The target is a ubiquitin-like domain-containing protein from Stramenopiles.

Target sequence: MADDIPNDASNGEDKKKSEAITIRVKDQSGEETFFKVKPNTKMEKIFSAYAQRKGVPVSALRFLLDGTRISGDQTPKMLELEDQDQIDCALEQVGGNAI

Starting nanobody binder, numbered sequentially along the chain: QVQLVETGGGLVQPGGSLRLSCTASGFTIGDDAMHWVRQAPGKGLEWLSSIAADDGIESYADSVKGRFTISRDNAKNTLYLQMNSLQPDDTAVYFCARSLRLLSLTNMDYWGQGTQVTVSS

Co-folded model of the target and the binder:
Amino acid sequence: MADDIPNDASNGEDKKKSEAITIRVKDQSGEETFFKVKPNTKMEKIFSAYAQRKGVPVSALRFLLDGTRISGDQTPKMLELEDQDQIDCALEQVGGNAI
Amino acid sequence: QVQLVETGGGLVQPGGSLRLSCTASGFTIGDDAMHWVRQAPGKGLEWLSSIAADDGIESYADSVKGRFTISRDNAKNTLYLQMNSLQPDDTAVYFCARSLRLLSLTNMDYWGQGTQVTVSS
């Protein structure tokens, strides 16, 4: 049970990132990129920013939490992500178009 | 004309702090992704941090996470980099840059002139 929704939402009162958590995205080489995001941010925004940083289309990448593929429609809150949690990024297996 | 001007560099002792500013003209700073990049003497460019245009998602390289903080002030059209716990290896010219958000494979298109940060005991 334990849909624990924080009451201290800062999106309306404080436009700073005081309620944000840090997500680690680790690629297959072991390189990590750190994103500071709010719990209600759609994961697609993180995926898009990461793909842009890597210089590849987001469709070339898969994102995994504990080995389970996650989708852009989910949020850190829905995934129950905590500060410093890691998301793995791997190449999408698309017919010989590997990085 | 798009223009980015970095200020706030200088000489600081190890363990010290500096805040860099990047004032933009010719565009609204909140409309585009903004970045901090540095170049140490004799080295290539190293990406440090970015802030997204829309909801301001911040990202950091491992080398600076926890020590550096990117932010912006839309009223002043200015990007900031707060640098704490500076060490000699942080000595570099620091640049702010804007990227085109429509082309995911495009490099940053506008750069400032850079500001020198020197960390020396």
């Amino acid at each position: 049970m334990a849909d624990d929704i924080p009451n201290d939402a800062s999106n309306g009162e404080d436009k700073k990132k005081s309620e944000a958590i840090t997500i680690r995205v680790k690629d297959q080489s072991g390189e990590e990129t750190f994103f500071k995001v709010k719990p209600n941010t759609k994961m697609e925004k993180i995926f898009s920013a990461y793909a842009q940083r890597k210089g590849v289309p987001v469709s070339a990448l898969r994102f995994l939490l504990d080995g389970t593929r996650i989708s852009g429609d989910q949020t850190p809150k829905m995934l129950e992500l905590e500060d410093q949690d890691q998301i793995d990024c791997a190449l999408e297996q698309v017919g010989g178009n590997a990085i | 004309q798009v223009q980015l001007v970095e200020t706030g560099g200088g000489l600081v002792q190890p363990g010290g702090s500096l805040r860099l500013s990047c004032t933009a003209s010719g565009f609204t700073i909140g409309d585009d992704a903004m970045h901090w990049v540095r170049q140490a003497p004799g080295k290539g460019l190293e990406w440090l941090s970015s802030i997204a245009a829309d909801d301001g998602i911040e990202s950091y390289a491992d080398s600076v996470k926890g020590r550096f903080t990117i932010s912006r002030d839309n009223a002043k059209n200015t990007l900031y980099l707060q640098m704490n716990s500076l060490q000699p290896d942080d000595t570099a010219v620091y640049f702010c840059a804007r990227s085109l958000r429509l082309l995911s494979l495009t490099n940053m298109d506008y750069w400032g002139q850079g500001t020198q940060v020197t960390v020396s005991s």

All structures here are computed rather than measured, so read every effect on binding as a prediction.

## Trial 1

Is the binder likely to gain or lose affinity with I57L, L103G and S104P?

It is predicted to gain, and this variant becomes the parent sequence. In CDR2, I57 lies against target V37 and K45, whereas leucine meets the hydrophobic pair F35 and I46. In CDR3, P104 settles on target G55, and the unchanged L102 now reaches target A49 and Q52, with a backbone hydrogen bond to the latter. Glycine and proline may reshape the loop, but no substitution can be credited alone.

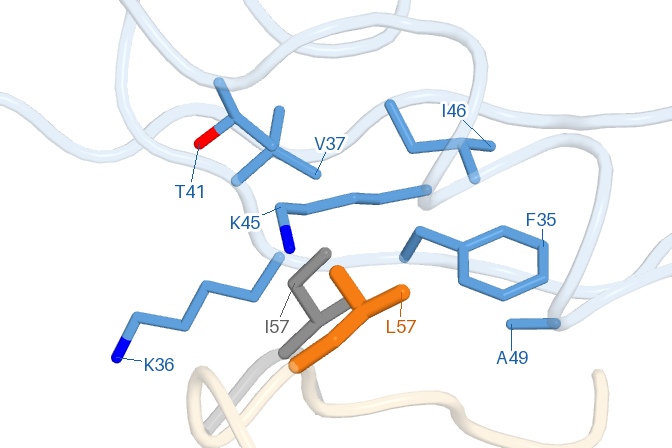
I57L near target F35, V37, K45 and I46, with the old side chain gray, the new one orange and target residues blue. The close-ups each come from a single predicted structure, whose polar contacts are dashed; the text counts only contacts that most of the models share.

## Trial 2

Do L57Y, R101L and P104Y damage the interface?

Yes, predicted binding suffers badly, and the parent sequence stays. The variant has no reliable placement, so its contacts are unknown. Tyrosines may be too bulky where L57 fits against target F35 and I46 and where P104 meets target G55.

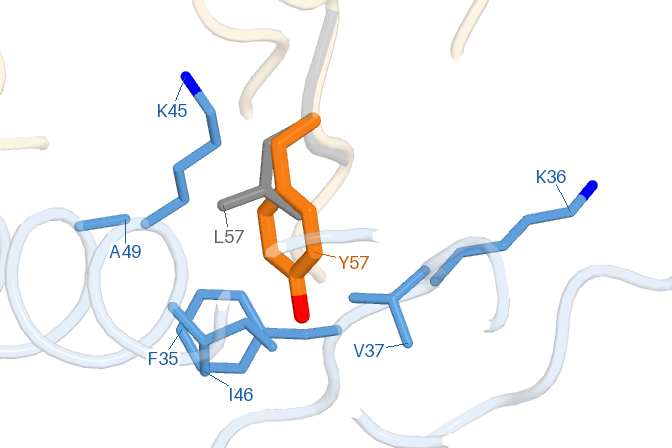
L57Y, overlaid on the parent's pose, near target F35 and I46.

## Trial 3

Would S59V with G103N improve, impair or maintain binding?

The pair is expected to impair it severely and is dropped. In the parent sequence, S59 rests on target F35 and G103 grazes target Q52 and R53. The variant yields no trustworthy complex. Branched valine might crowd the aromatic ring, or asparagine might resist a turn that glycine allows.

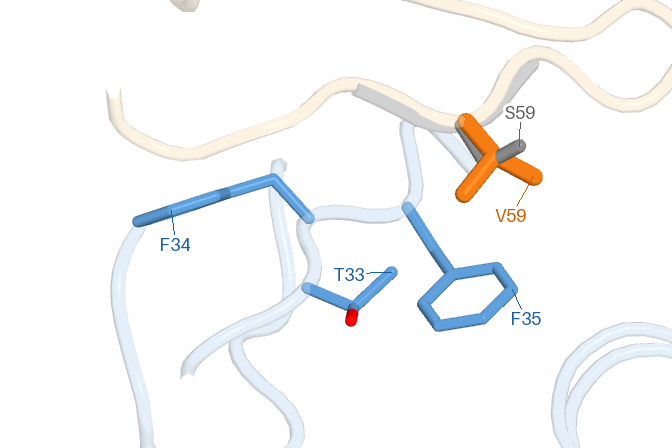
S59V beside target T33, F34 and F35.

## Trial 4

Does affinity rise or fall with E58S, S59R and G103R?

Computed affinity falls steeply, so the parent sequence stands. E58, in CDR2, lies against target K36, and their backbones share a hydrogen bond. The variant cannot be placed with confidence, but removing an acid and adding two arginines could be unfavorable near target K36 and R53, both positive.

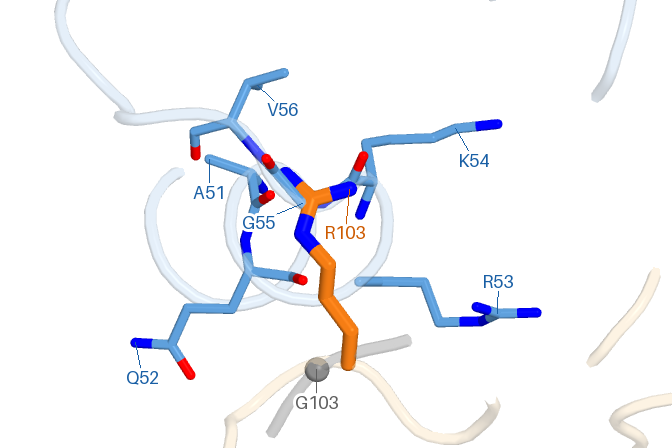
G103R, overlaid on the parent's pose, near target Q52, R53 and K54.

## Trial 5

Is the interface harmed by D54S, E58D and L102Y?

Yes, modeled binding is far weaker, and none is kept. Serine cannot preserve the salt bridge from D54 to target K45, aspartate shortens the side chain lying on target K36, and tyrosine adds bulk by target A49 and Q52. Without a dependable structure, any of these could be responsible.

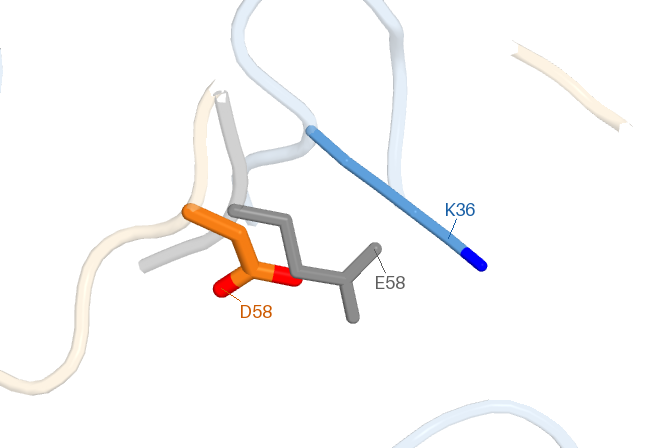
E58D beside target K36.

## Trial 6

What do E58M and P104N do to binding?

They are predicted to impair it greatly, leaving the parent sequence in place. No credible bound arrangement emerges. Methionine removes a negative charge beside target K36, while asparagine replaces the rigid ring resting on target G55 and may loosen CDR3.

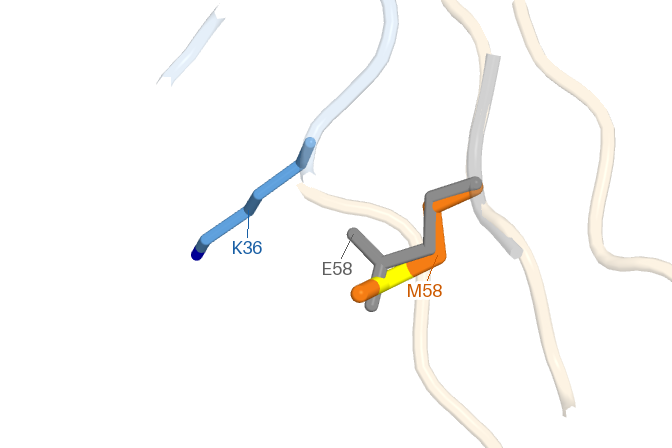
E58M next to target K36.

## Trial 7

Should the L57M, E58I variant gain or lose affinity?

It is expected to lose a great deal and is set aside. Its position on the target is unresolved. Methionine retains the hydrophobic character suited to target F35 and I46, so replacing the acid beside target K36 is the sharper chemical change, though the two effects are not separated.

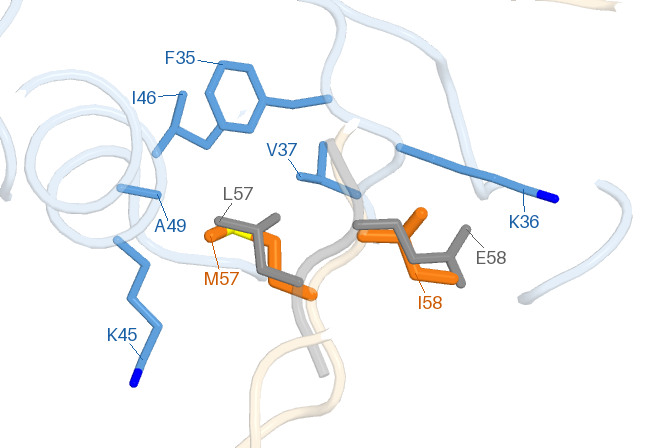
L57M and E58I near target F35, K36 and I46.

## Trial 8

Would D55Q, L57N and G103Y weaken the interface?

Yes, predicted binding drops sharply, and the parent sequence remains. Glutamine lacks the charge that pairs D55, in CDR2, with target K45. Asparagine brings a polar group to target F35 and I46, and tyrosine enlarges a tiny loop residue. These are plausible costs only, since the complex cannot be modeled reliably.

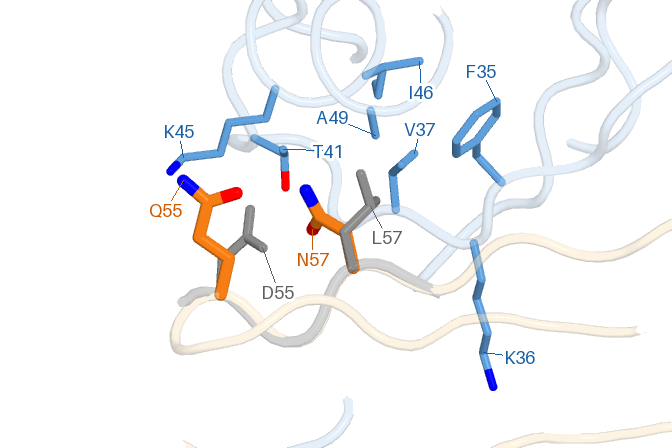
L57N and D55Q, overlaid on the parent's pose, near target F35, K45 and I46.

## Trial 9

Do G30S, A53P and R101G improve binding, impair it or leave it alone?

They improve predicted binding, and all three enter the parent sequence. The contacts do not explain why. Binder positions 30 in CDR1 and 53 in CDR2 make no lasting contact before or after, position 101 still only brushes target Q52, and L102 loses its packing against that residue. An effect on loop shape is possible.

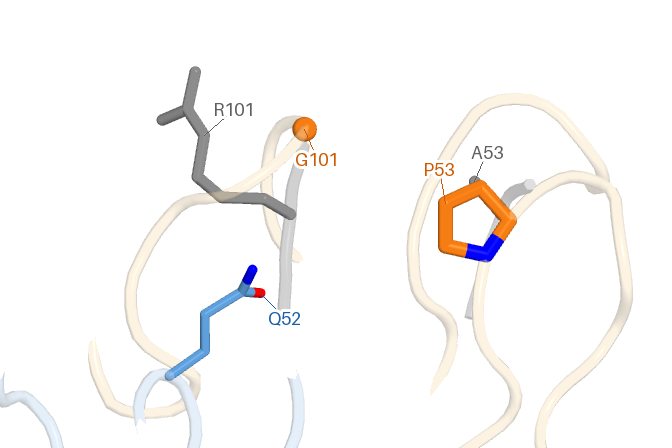
R101G and A53P, shown with target Q52.

## Trial 10

Is affinity gained or lost through G101S, L102F and L105I?

The prediction is a loss, so the variant is not kept. F102 lies against target A49 and Q52, where leucine only skims Q52. S101 gives up a faint contact with target Q52, and I105 grazes target R53 as leucine does. Added packing evidently does not guarantee a better design.

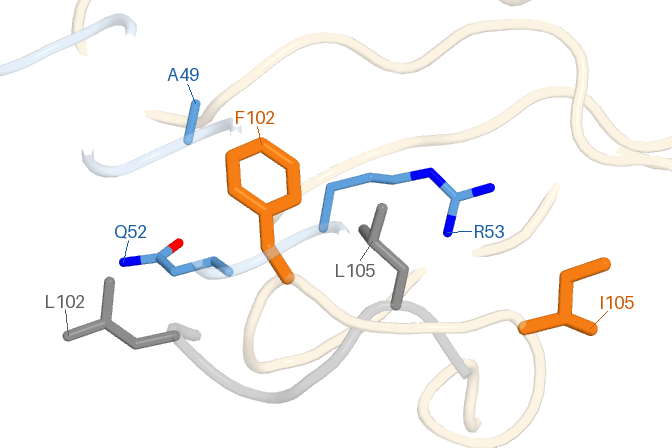
L102F and L105I near target A49, Q52 and R53, with the parent overlaid on the variant's pose.

## Trial 11

Do L57Q, E58Q and S59L hurt the interface?

Yes, computed binding suffers heavily, and the parent sequence holds. There, L57 and S59 both touch target F35, and E58 now forms a salt bridge with target K36. The variant finds no convincing fit, perhaps because it neutralizes that acid while adding polarity and bulk around the ring.

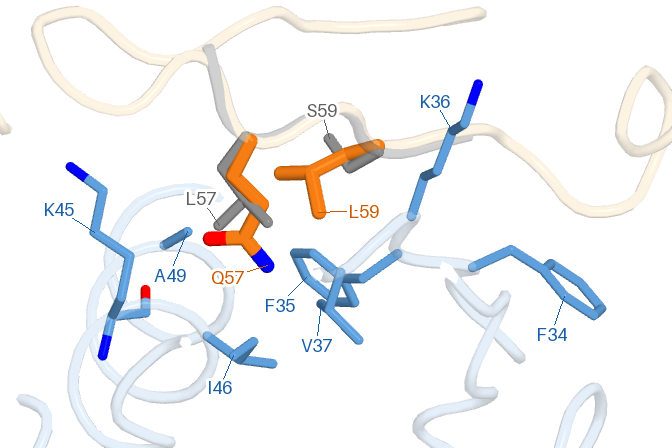
L57Q and S59L, overlaid on the parent's pose, near target F34, F35 and K36.

## Trial 12

How does binding respond to P53Q, E58M and L102Q?

It is predicted to be greatly impaired, and the substitutions are discarded. M58 keeps the backbone hydrogen bond and packing with target K36 but loses the salt bridge. Binder position 53 remains out of steady contact, and Q102 brushes target Q52 as leucine does. The lost charge may matter, although removing proline could also alter CDR2.

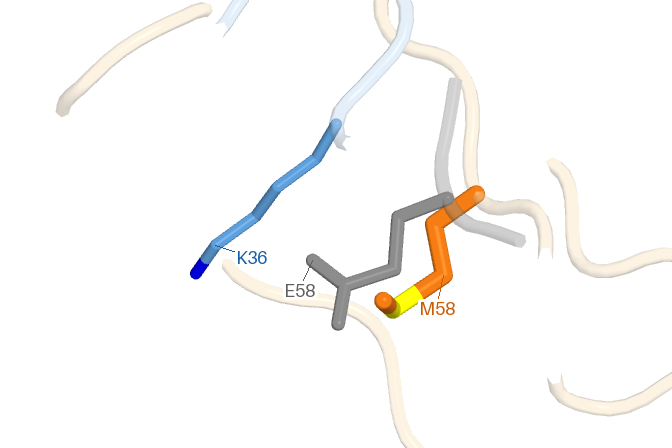
E58M alongside target K36.

## Trial 13

Are A52V, D55P and E58A likely to raise or lower affinity?

They lower modeled affinity by a wide margin, and the parent sequence is unchanged. Binder A52 has no steady target contact, but D55 and E58 pair with target K45 and K36. Removing both acids may be why no reliable complex appears, and proline could also distort the loop.

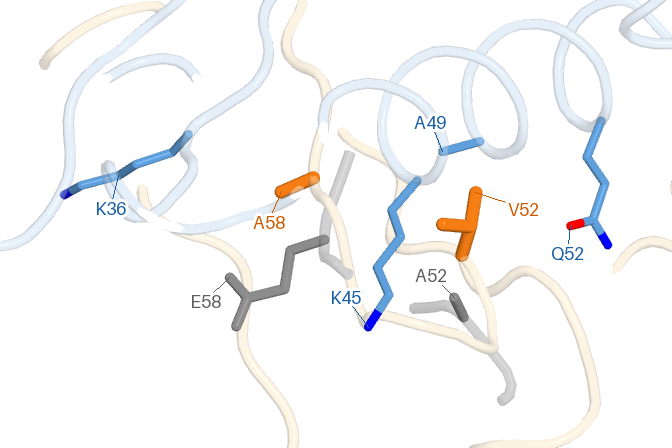
E58A and A52V, shown with target K36, K45, A49 and Q52.

## Trial 14

Does D55E with L57M damage the interface?

Yes, binding is expected to suffer, and neither is retained. M57 adds contacts with target V37 and I46 to the one leucine makes with F35. E55, however, loses the salt bridge to target K45 despite keeping its charge, which suggests that the length of this acid matters.

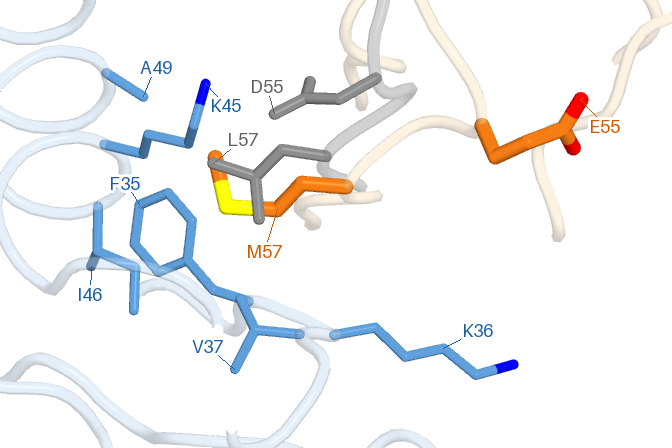
L57M and D55E near target F35, V37, K45 and I46.

## Trial 15

Would D55N, L57D and L102I strengthen, weaken or preserve binding?

They weaken it markedly in the prediction and are dropped. The variant's contacts cannot be established. Asparagine removes the charge facing target K45, while aspartate puts one by target F35, where burial is probably costly. Isoleucine replaces a leucine that hardly reaches target Q52.

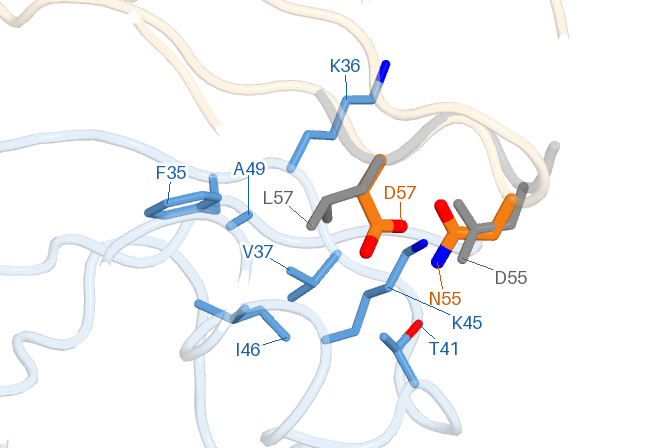
L57D and D55N, overlaid on the parent's pose, near target F35, K45 and I46.

## Trial 16

Does the L57M, S59G, L105V variant stand to gain or lose affinity?

A large loss is predicted, so the parent sequence continues. M57 spreads from target F35 onto V37, K45 and I46. Yet G59 trades serine's packing on target F35 for glancing contacts with F34 and F35, and V105 loses a light touch on target R53. Glycine may also make that stretch of backbone too flexible.

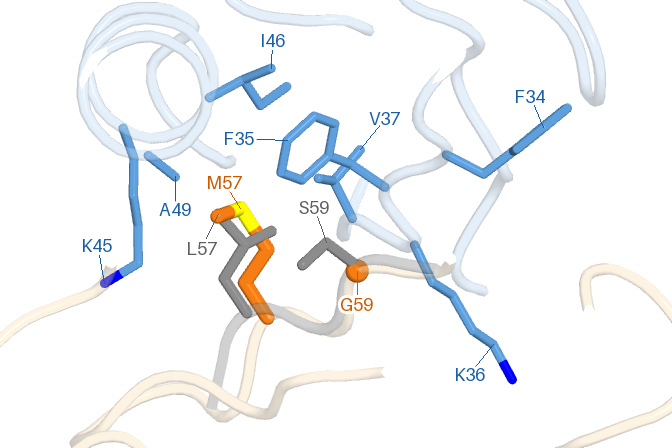
L57M and S59G near target F34, F35, V37, K45 and I46.

## Trial 17

Is the interface compromised by L57D and L105K?

Yes, modeled binding is much poorer, and the pair is left behind. Charges replace one leucine resting on target F35 and another skimming target R53. No dependable structure results, but aspartate plausibly suits the aromatic surface poorly, and lysine may be repelled by the arginine.

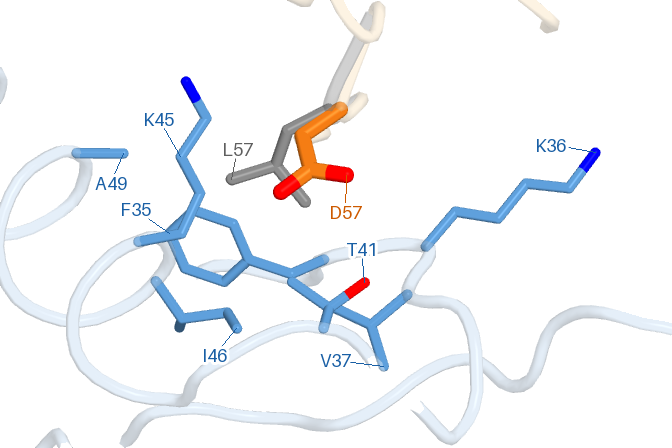
L57D, overlaid on the parent's pose, near target F35, V37 and I46.

## Trial 18

Do L102M and L105I improve, impair or maintain binding?

They are predicted to improve it, and both are kept. Where leucine only brushes target Q52, M102 nestles against target A49 and Q52, makes a backbone hydrogen bond to Q52 and pairs its backbone with that of target R53. I105, like leucine, just grazes that arginine. Flexible methionine may seat the loop better than phenylalanine does in trial 10, which shares L105I, but G101S there clouds the comparison.

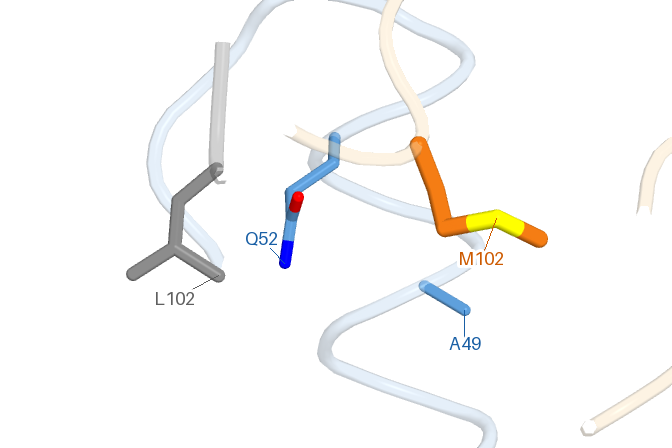
L102M near target A49 and Q52, with the parent overlaid on the variant's pose.

## What this target wants

The best design comes from trial 18 and carries G30S, A53P, I57L, R101G, L102M, L103G, S104P and L105I. It is predicted to bind far better than the start, with moderate confidence in its modeled interface.

Final sequence: QVQLVETGGGLVQPGGSLRLSCTASGFTISDDAMHWVRQAPGKGLEWLSSIAPDDGLESYADSVKGRFTISRDNAKNTLYLQMNSLQPDDTAVYFCARSLGMGPITNMDYWGQGTQVTVSS

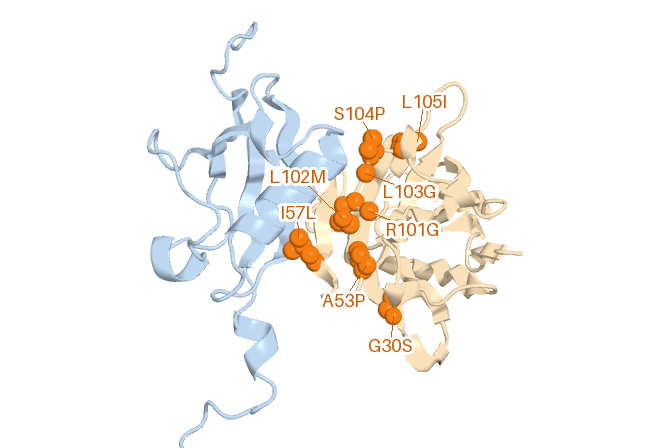
The final complex, with the target pale blue, the binder pale orange and side chains that differ from the start as orange spheres.

The predictions favor a binder whose backbone at E58 and Y60 pairs with the target strand at K36 and F34. Framework residues, never varied here, support this: W47 lies on target T33 and R53, D62 and K65 lie on target F34, and K65 hydrogen-bonds to target Q84.

In CDR2, they favor a short acid at 55 for target K45, leucine at 57 and a small serine at 59 for target F35, and glutamate at 58 beside target K36, although that salt bridge is absent from the final model. In CDR3, they favor a flexible hydrophobic methionine at 102 against target A49 and Q52, glycine at 103, and proline at 104 against target G55.

They disfavor variants that replace the binder's CDR2 acids, put polar or charged groups at 57, resize 59 or add aromatic bulk at 102 to 104. Because every trial combines substitutions, each preference remains an inference.